Mutating a minibinder against a RelE/ParE family toxin

The target is a RelE/ParE family toxin from a type II toxin-antitoxin system of Bacteroidota.

Target sequence: MVEINWTKQAVKDIDNIAEFIAKDSEHYAQIQVQRLLLSVKPLERFPKRGKVVPEKQDPSIREVLVGSYRVIYRIVSKTRIDVPFITANDYLKTALPSKQNNHFFFGWVS

Starting binder, 85 residues: PTFEEIYAILEKLKEFVRNDKFDRRKMANALQPLEEVKLPEDKDELADRLFEVANKYEDGKASKEDVLAALDRLEAGLREFEAAQ

Backbone model:
Amino acid sequence: MVEINWTKQAVKDIDNIAEFIAKDSEHYAQIQVQRLLLSVKPLERFPKRGKVVPEKQDPSIREVLVGSYRVIYRIVSKTRIDVPFITANDYLKTALPSKQNNHFFFGWVS
Amino acid sequence: PTFEEIYAILEKLKEFVRNDKFDRRKMANALQPLEEVKLPEDKDELADRLFEVANKYEDGKASKEDVLAALDRLEAGLREFEAAQ
């Protein structure tokens, strides 16, 4: 069984997303938070279900899509997955170099 | 979900591969019933291998024969597990 570790940054990203949506609808914000949290449950059994992020520099760094968001995860070992952050699915700004993905991962919120 | 439903999904996916109509995302969605079936780790690994091969196929790094083989191996593993029940 693979353990899913939500990093402090990923939790902050969820909070920021919830606050943004709640300006229009607190109900929809709660729905989106649940979708984000539940999106990683299949990875406990199928860690390679998500696609390697587009740069393909590190096959352990993958994504699952949840509506307007990309949940970025890293396969740390056979028994551990980290979720380091969540970013926007609107990828108009994704032409960044693959070497810098981890740097932008921690600061990217749209 | 029954094993017969899963085998039907796998056969349909093989047909999509043979006819050049295979889509990785549609496959992942179609195989969602596997999440409701309790499997031993070695059978889960066959499914995870299929996800990996399908991702590589989408990127041009695996052949349709590779995808068909991964589908065949998953089906064989599931039939083995079902027979042991």

The target site centers on a positively charged loop running from Phe46 to Val52, which includes Lys48, Arg49 and Lys51. Helical residues Pro42 and Arg45 precede it, and strand residues Arg62, Glu63 and Leu65 lie nearby. The binder faces this site with its second and third helices and the loop between them.

All structures here are models, so every effect on binding is a prediction, not a measurement. Each mutant is made from and compared with the reference, the best design so far, which stays in place unless a mutant surpasses it. Mutations are always in the binder.

What happens when Phe22 to Leu, Asp48 to Asn and Glu58 to Val are combined?

Prediction: Predicted binding is weaker. Loop position 22 makes no steady contact either way, and Asn48 in the third helix keeps the aspartate's contacts with target Phe46, Pro47 and Lys48. Val58 gives up a salt bridge to target Lys51. That is a possible cost, though the three effects cannot be separated.

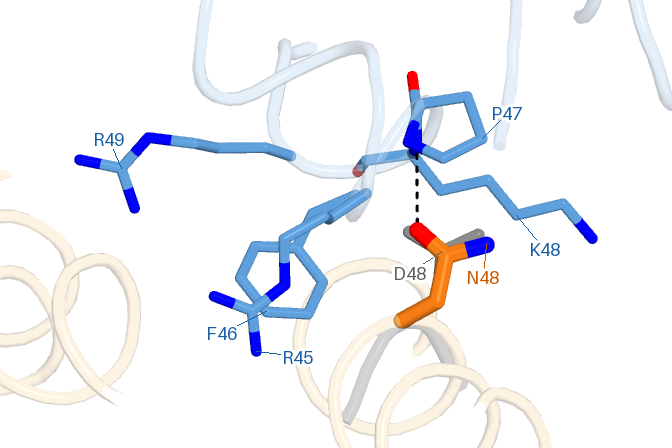
Asp48 to Asn beside target Arg45 through Arg49, with the old side chain gray, the new one orange and target residues blue. Each close-up shows one of several predicted models, with close polar atoms joined by dashes; the text counts only contacts that most of the models share.

How does the second helix respond to Arg25 to Val, Ala28 to Trp and Asn29 to Gln?

Prediction: The set is predicted to impair binding. Val25 no longer reaches target Leu65, and Gln29 loses a faint contact with target Arg49. Trp28 trades a backbone hydrogen bond to Arg49 for packing against target Pro42, Phe46 and Arg49. The binder shifts and its Glu35 leaves Pro42, suggesting that the large ring may displace it.

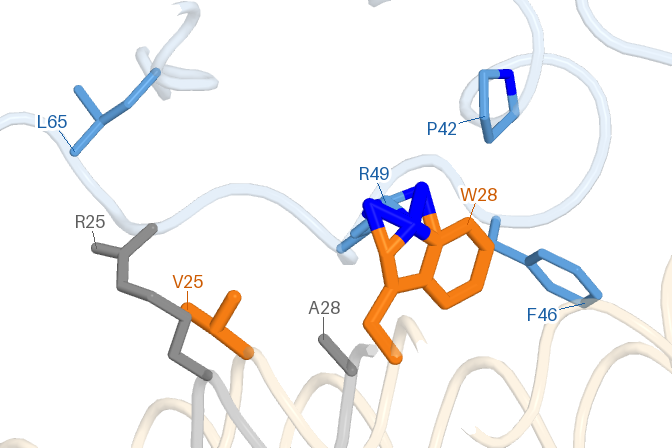
Ala28 to Trp and Arg25 to Val, with target Pro42, Phe46, Arg49 and Leu65.

What follows from Phe51 to Gln with Asp59 to Gln, both in the third helix?

Prediction: This is a far poorer predicted binder, with no reliable bound arrangement. In the reference, Phe51 rests against target Phe46 and Arg49, while Asp59 pairs with target Lys51. Glutamine offers neither an aromatic face nor a negative charge, so either loss could matter.

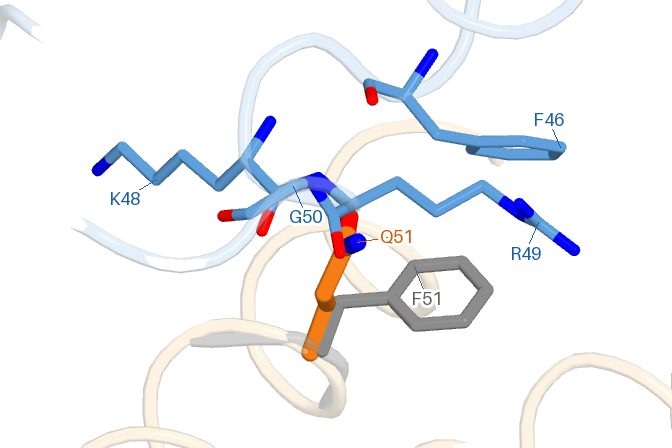
Phe51 to Gln, overlaid on the reference pose, with target Phe46, Lys48, Arg49 and Gly50.

What does Val37 to Glu do in the loop between the two helices?

Prediction: The mutation is predicted to be strongly deleterious, and the complex cannot be modeled with confidence. Val37 hydrogen-bonds to target Arg45 through its backbone, which glutamate could also do, so the contacts do not explain the result. Valine may help shape the loop.

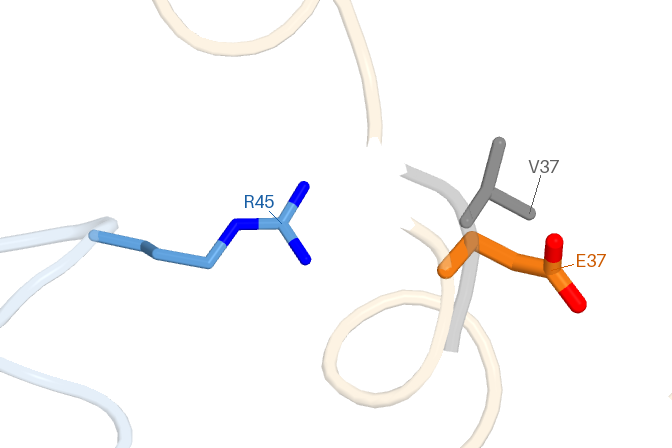
Val37 to Glu near target Arg45.

What is the effect of Ala28 to Gly alone?

Prediction: It is predicted to be neutral, and the reference stays. Both residues hydrogen-bond to target Arg49 through the backbone, so the alanine methyl group apparently adds little.

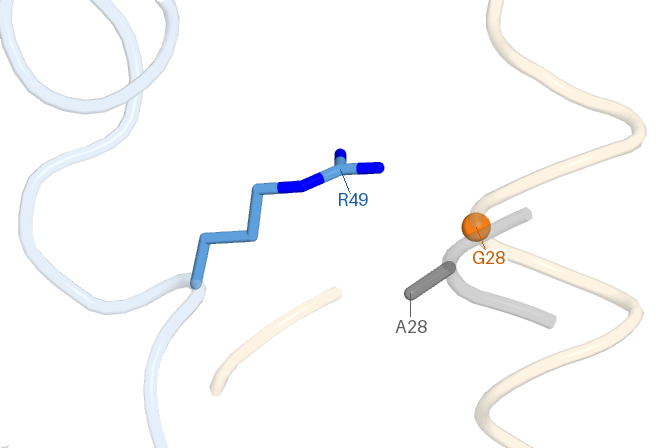
Ala28 to Gly beside target Arg49.

How do Val37 to Leu, Asp44 to Glu and Asp48 to Gln fare together?

Prediction: Predicted binding is much weaker, and the binder's placement becomes uncertain. In the reference, Val37 and Asp44 hold target Arg45 by a backbone hydrogen bond and a salt bridge, while Asp48 lies along target Phe46, Pro47 and Lys48. Each replacement is longer and may fit poorly, but none is isolated.

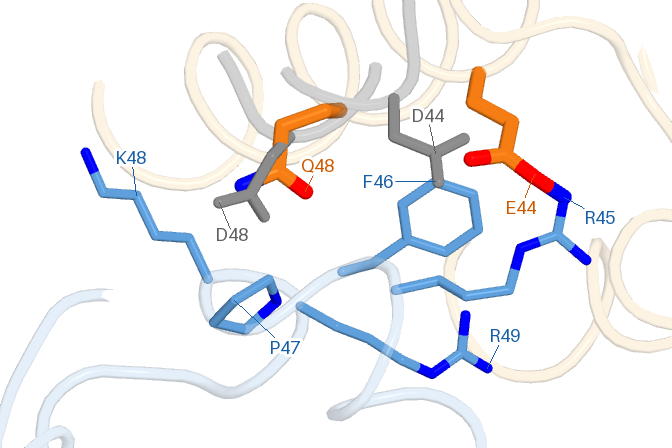
Asp48 to Gln and Asp44 to Glu, with target Arg45 through Arg49.

What comes of pairing Glu35 to Asp with Asp48 to Asn?

Prediction: The pair is predicted to strengthen binding and is carried into a new reference. The shorter Asp35, in the second helix, retains its contacts with target Pro42 and Arg45 and adds a salt bridge to target Arg49. Asn48 hydrogen-bonds to the backbone of target Arg45 as well as Lys48, which suits an amide able to donate hydrogen bonds. Binder Leu34 also settles against target Phe46. Either mutation may contribute.

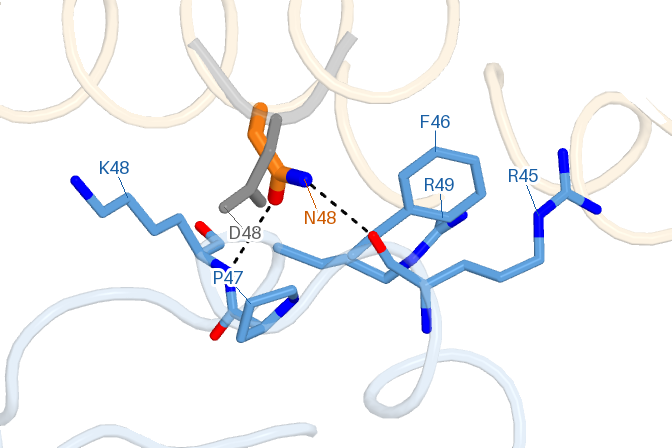
Asp48 to Asn with target Arg45, Phe46, Pro47, Lys48 and Arg49.

What if the third helix receives Glu52 to Arg and Glu58 to Asn?

Prediction: These mutations are predicted to weaken binding greatly. Arg52 puts a positive charge beside target Lys48, where glutamate forms a salt bridge, and Asn58 only grazes target Lys51, the former partner of Glu58. Repulsion added to two lost charge pairs is a plausible cause.

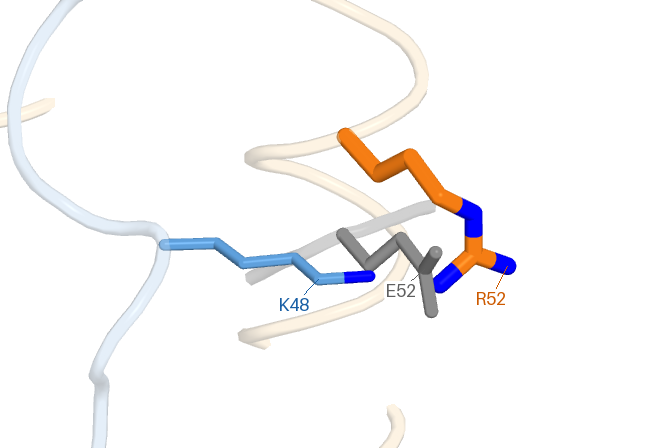
Arg52, from the mutation Glu52 to Arg, beside target Lys48.

How does Arg24 to Tyr, in the second helix, affect binding?

Prediction: This mutant is a better predicted binder and becomes the reference. Arg24 sits close to the like-charged target Arg62. Tyrosine removes that pairing, keeps the hydrogen bonds to the backbone of target Lys48 and Arg49, and extends the packing from Lys51 to Arg49 and Gly50. Less repulsion and a broader contact probably both help.

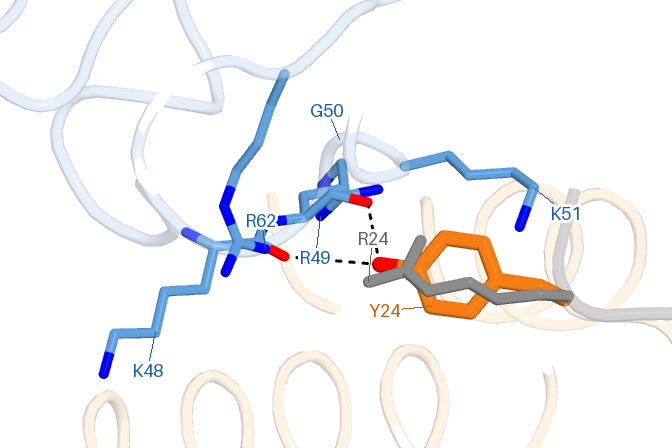
Arg24 to Tyr with target Lys48, Arg49, Gly50, Lys51 and Arg62.

What results from Tyr24 to Trp, Ala28 to Glu and Leu39 to Glu?

Prediction: The combination is predicted to impair binding severely. Trp24 still lies against target Arg49, Gly50 and Lys51 but loses the hydrogen bonds to the target backbone, perhaps for want of a hydroxyl. Glu28 scarcely reaches Arg49. In the loop, Glu39 gains a salt bridge to target Arg45, apparently too little to compensate.

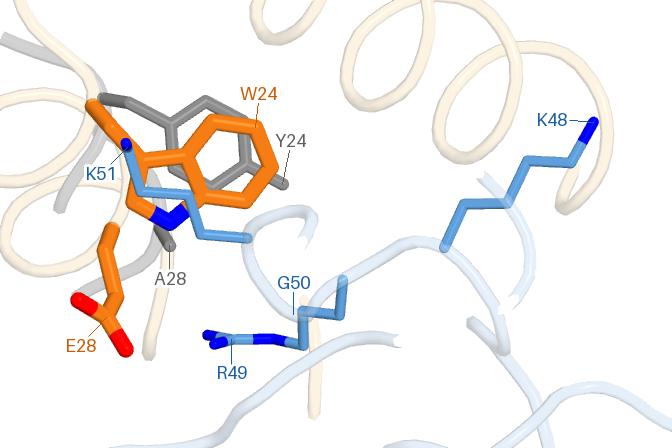
Tyr24 to Trp and Ala28 to Glu, with target Lys48 through Lys51.

Where do Ala28 to Val, Phe51 to Tyr and Glu58 to Val lead?

Prediction: Predicted binding is stronger, and all three enter the reference. Val28 packs against target Arg49 in place of a backbone hydrogen bond. Tyr51 preserves the ring's contacts with target Phe46, Lys48 and Arg49 and adds a hydrogen bond to Arg49. Val58 rests against target Lys51, while binder Asp59 takes up the salt bridge. Tyr24 loses some contacts, but the closer fit around Arg49 may outweigh this. No single mutation can be credited.

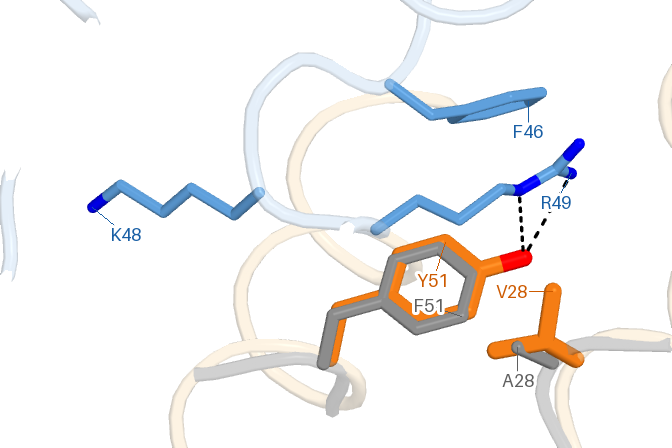
Phe51 to Tyr and Ala28 to Val, with target Phe46, Lys48 and Arg49.

What is expected from Leu31 to Ile, Glu41 to Gln and Asn48 to Arg?

Prediction: The mutant is a much poorer predicted binder. Ile31 loses a marginal contact with target Arg49, and Gln41 loses a hydrogen bond to the backbone of target Met1. Arg48 keeps its hold on target Arg45 and Phe46 but releases Pro47 and Lys48. Binder Leu34 and Asp44 also leave Phe46, so a long, positive side chain may disturb this snug patch.

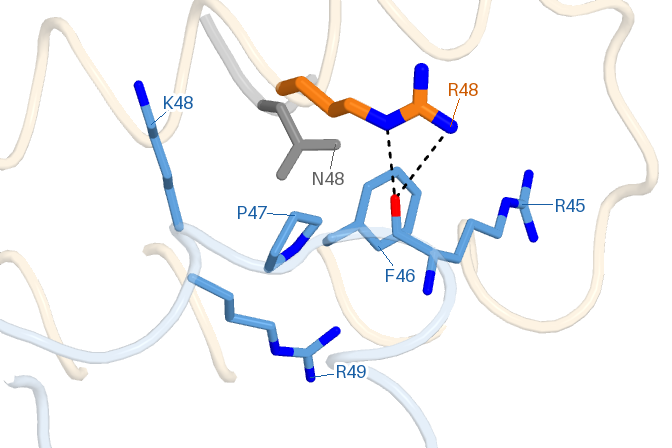
Asn48 to Arg with target Arg45 through Arg49.

How do Asp35 to Ser, Val37 to Gln and Glu52 to Gln compare with the reference?

Prediction: Together they are predicted to be deleterious. Positions 35 and 37 keep their backbone hydrogen bonds to target Arg45, but Ser35 loses the packing on target Pro42 and the salt bridge to Arg49. Gln52 offers target Lys48 a hydrogen bond instead of a charge pair, and binder Tyr51 loses its hydrogen bond to Arg49. Removing two acids from this basic site is a likely cost.

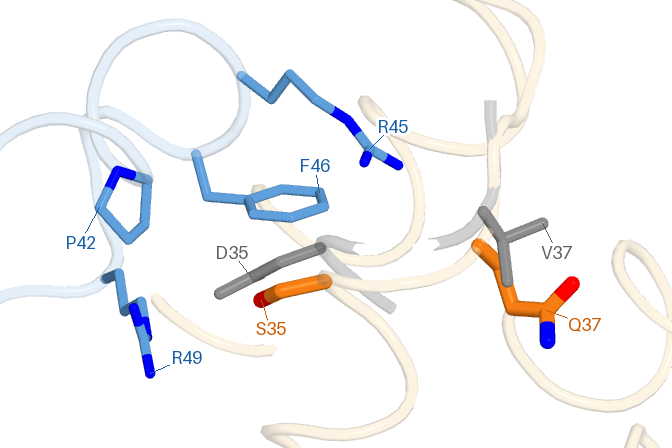
Asp35 to Ser and Val37 to Gln, with target Pro42, Arg45, Phe46 and Arg49.

What does Asn55 to Glu do in the third helix?

Prediction: It is predicted to weaken binding. Asn55 hydrogen-bonds to the backbone of target Gly50 and Val52. Glutamate keeps the Val52 bond and gains a salt bridge to target Arg62, but the Gly50 bond goes, and binder Val58 and Asp59 lose target Lys51. The short amide seems to fit the loop better than an extra charge.

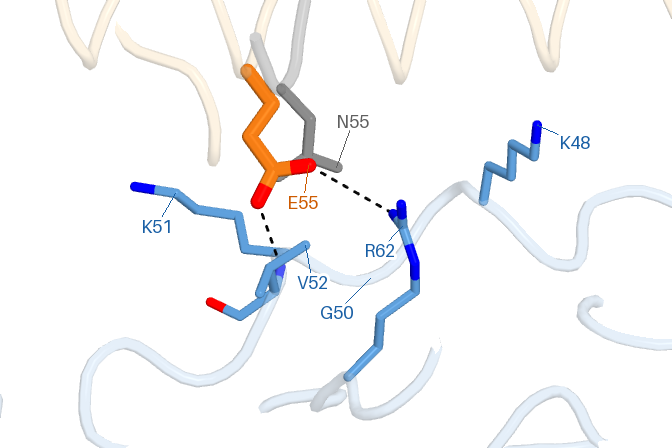
Asn55 to Glu with target Lys48, Gly50, Lys51, Val52 and Arg62.

What is the effect of Glu52 to Asp?

Prediction: Predicted binding is essentially unchanged, so Glu52 stays. Aspartate keeps the packing and salt bridge with target Lys48 and adds a bridge to target Arg62, without evident benefit. Charge appears to matter more than length here.

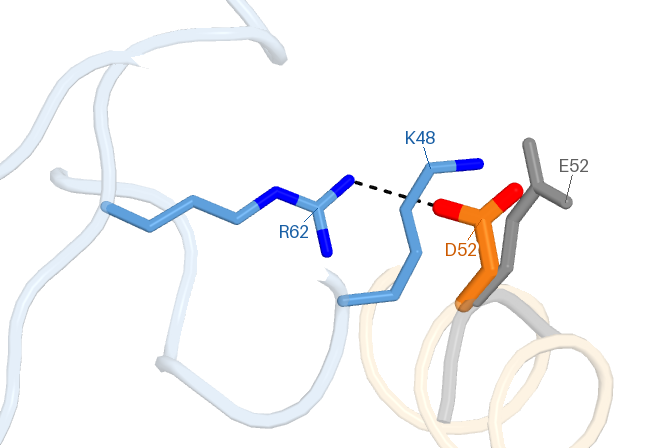
Glu52 to Asp with target Lys48 and Arg62.

What happens with Tyr24 to Glu and Tyr51 to Glu together?

Prediction: The pair is predicted to be highly deleterious, leaving no dependable model of the complex. In the reference, both tyrosines hydrogen-bond to target Arg49, with Tyr24 lying against target Lys51 and Tyr51 against Phe46, Lys48 and Arg49. Complementary charge apparently cannot replace the two rings.

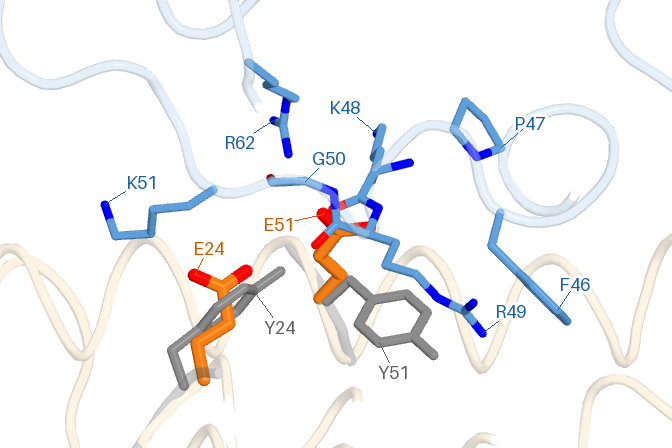
Tyr51 to Glu and Tyr24 to Glu, overlaid on the reference pose, with target Phe46 through Lys51 and Arg62.

How do Leu34 to Gln, Glu41 to Arg and Asp59 to Glu fare?

Prediction: Predicted binding is far weaker. Gln34 loses leucine's contacts with target Arg45 and Phe46, and Glu59 loses the salt bridge to target Lys51. Arg41 gives up the bond to target Met1 and lies against the like-charged Arg45. Binder Asp35 and Val37 also lose their backbone bonds to Arg45, suggesting that this end of the interface is disrupted.

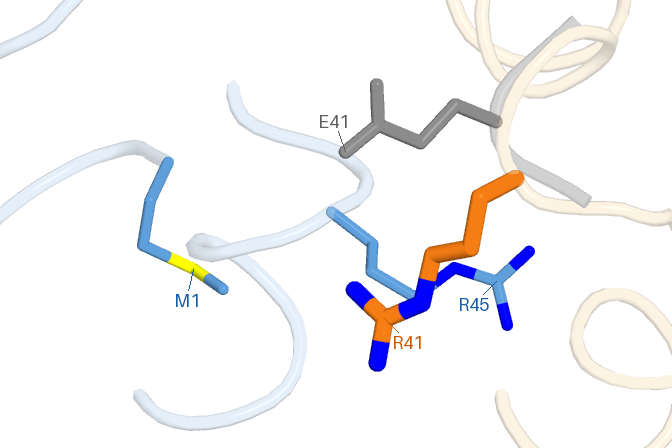
Glu41 to Arg, with the reference binder overlaid on the new pose, beside target Met1 and Arg45.

What follows from Arg25 to Tyr with Tyr51 to Ala?

Prediction: The mutations are predicted to impair binding sharply, and no trustworthy pose emerges. In the reference, Arg25 pairs with target Glu63 and packs against Leu65. Tyrosine cannot form that salt bridge, and Ala51 lacks the ring that covers target Phe46 and Arg49. Either loss may be responsible.

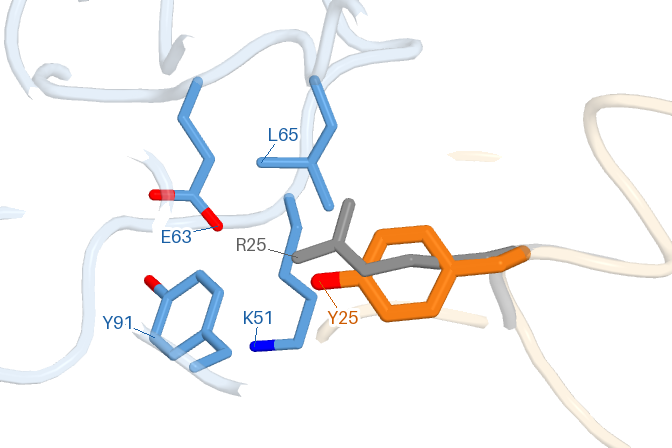
Arg25 to Tyr, overlaid on the reference pose, with target Lys51, Glu63, Leu65 and Tyr91.

The best design overall carries Arg24 to Tyr, Ala28 to Val, Glu35 to Asp, Asp48 to Asn, Phe51 to Tyr and Glu58 to Val. It is a far better predicted binder than the starting design, and its interface is modeled with confidence.

Final sequence: PTFEEIYAILEKLKEFVRNDKFDYRKMVNALQPLDEVKLPEDKDELANRLYEVANKYVDGKASKEDVLAALDRLEAGLREFEAAQ

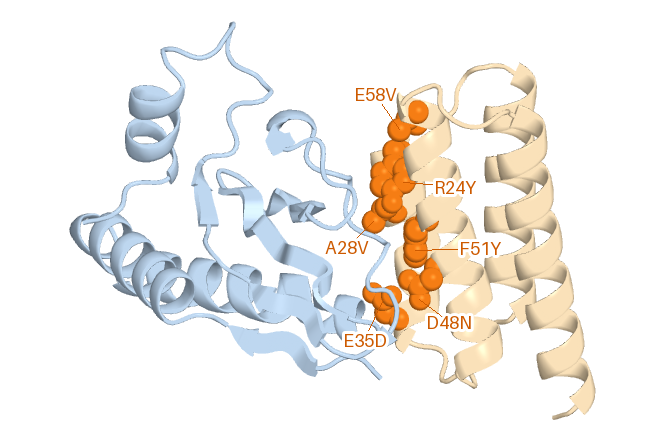
The final complex, with the target pale blue, the binder pale orange and the side chains that differ from the start as orange spheres.

The predictions favor a binder that fits closely along target Arg45 through Val52. They favor tyrosine at binder position 24, against target Lys51 and the Arg49 backbone, and an aromatic ring at 51, over target Phe46 and Arg49. Binder Leu34 adds cover for Phe46, a small residue such as valine suits 28, and Val37 is best retained in the loop. Short amides at binder positions 48 and 55 hydrogen-bond to the target backbone.

Around this core, the models favor acids at binder positions 35, 44, 52 and 59, facing target Arg49, Arg45, Lys48 and Lys51 respectively. Binder Arg25 meets target Glu63, and Val58 is accommodated beside Lys51 when Asp59 supplies the charge.

The predictions disfavor arginine at binder positions 24, 41, 48 and 52, tryptophan or glutamate at 28, and loss of the ring at 51, although most of these changes appear only in combinations. They also argue against adding acids indiscriminately: even on this basic surface, a new salt bridge does not by itself improve predicted binding.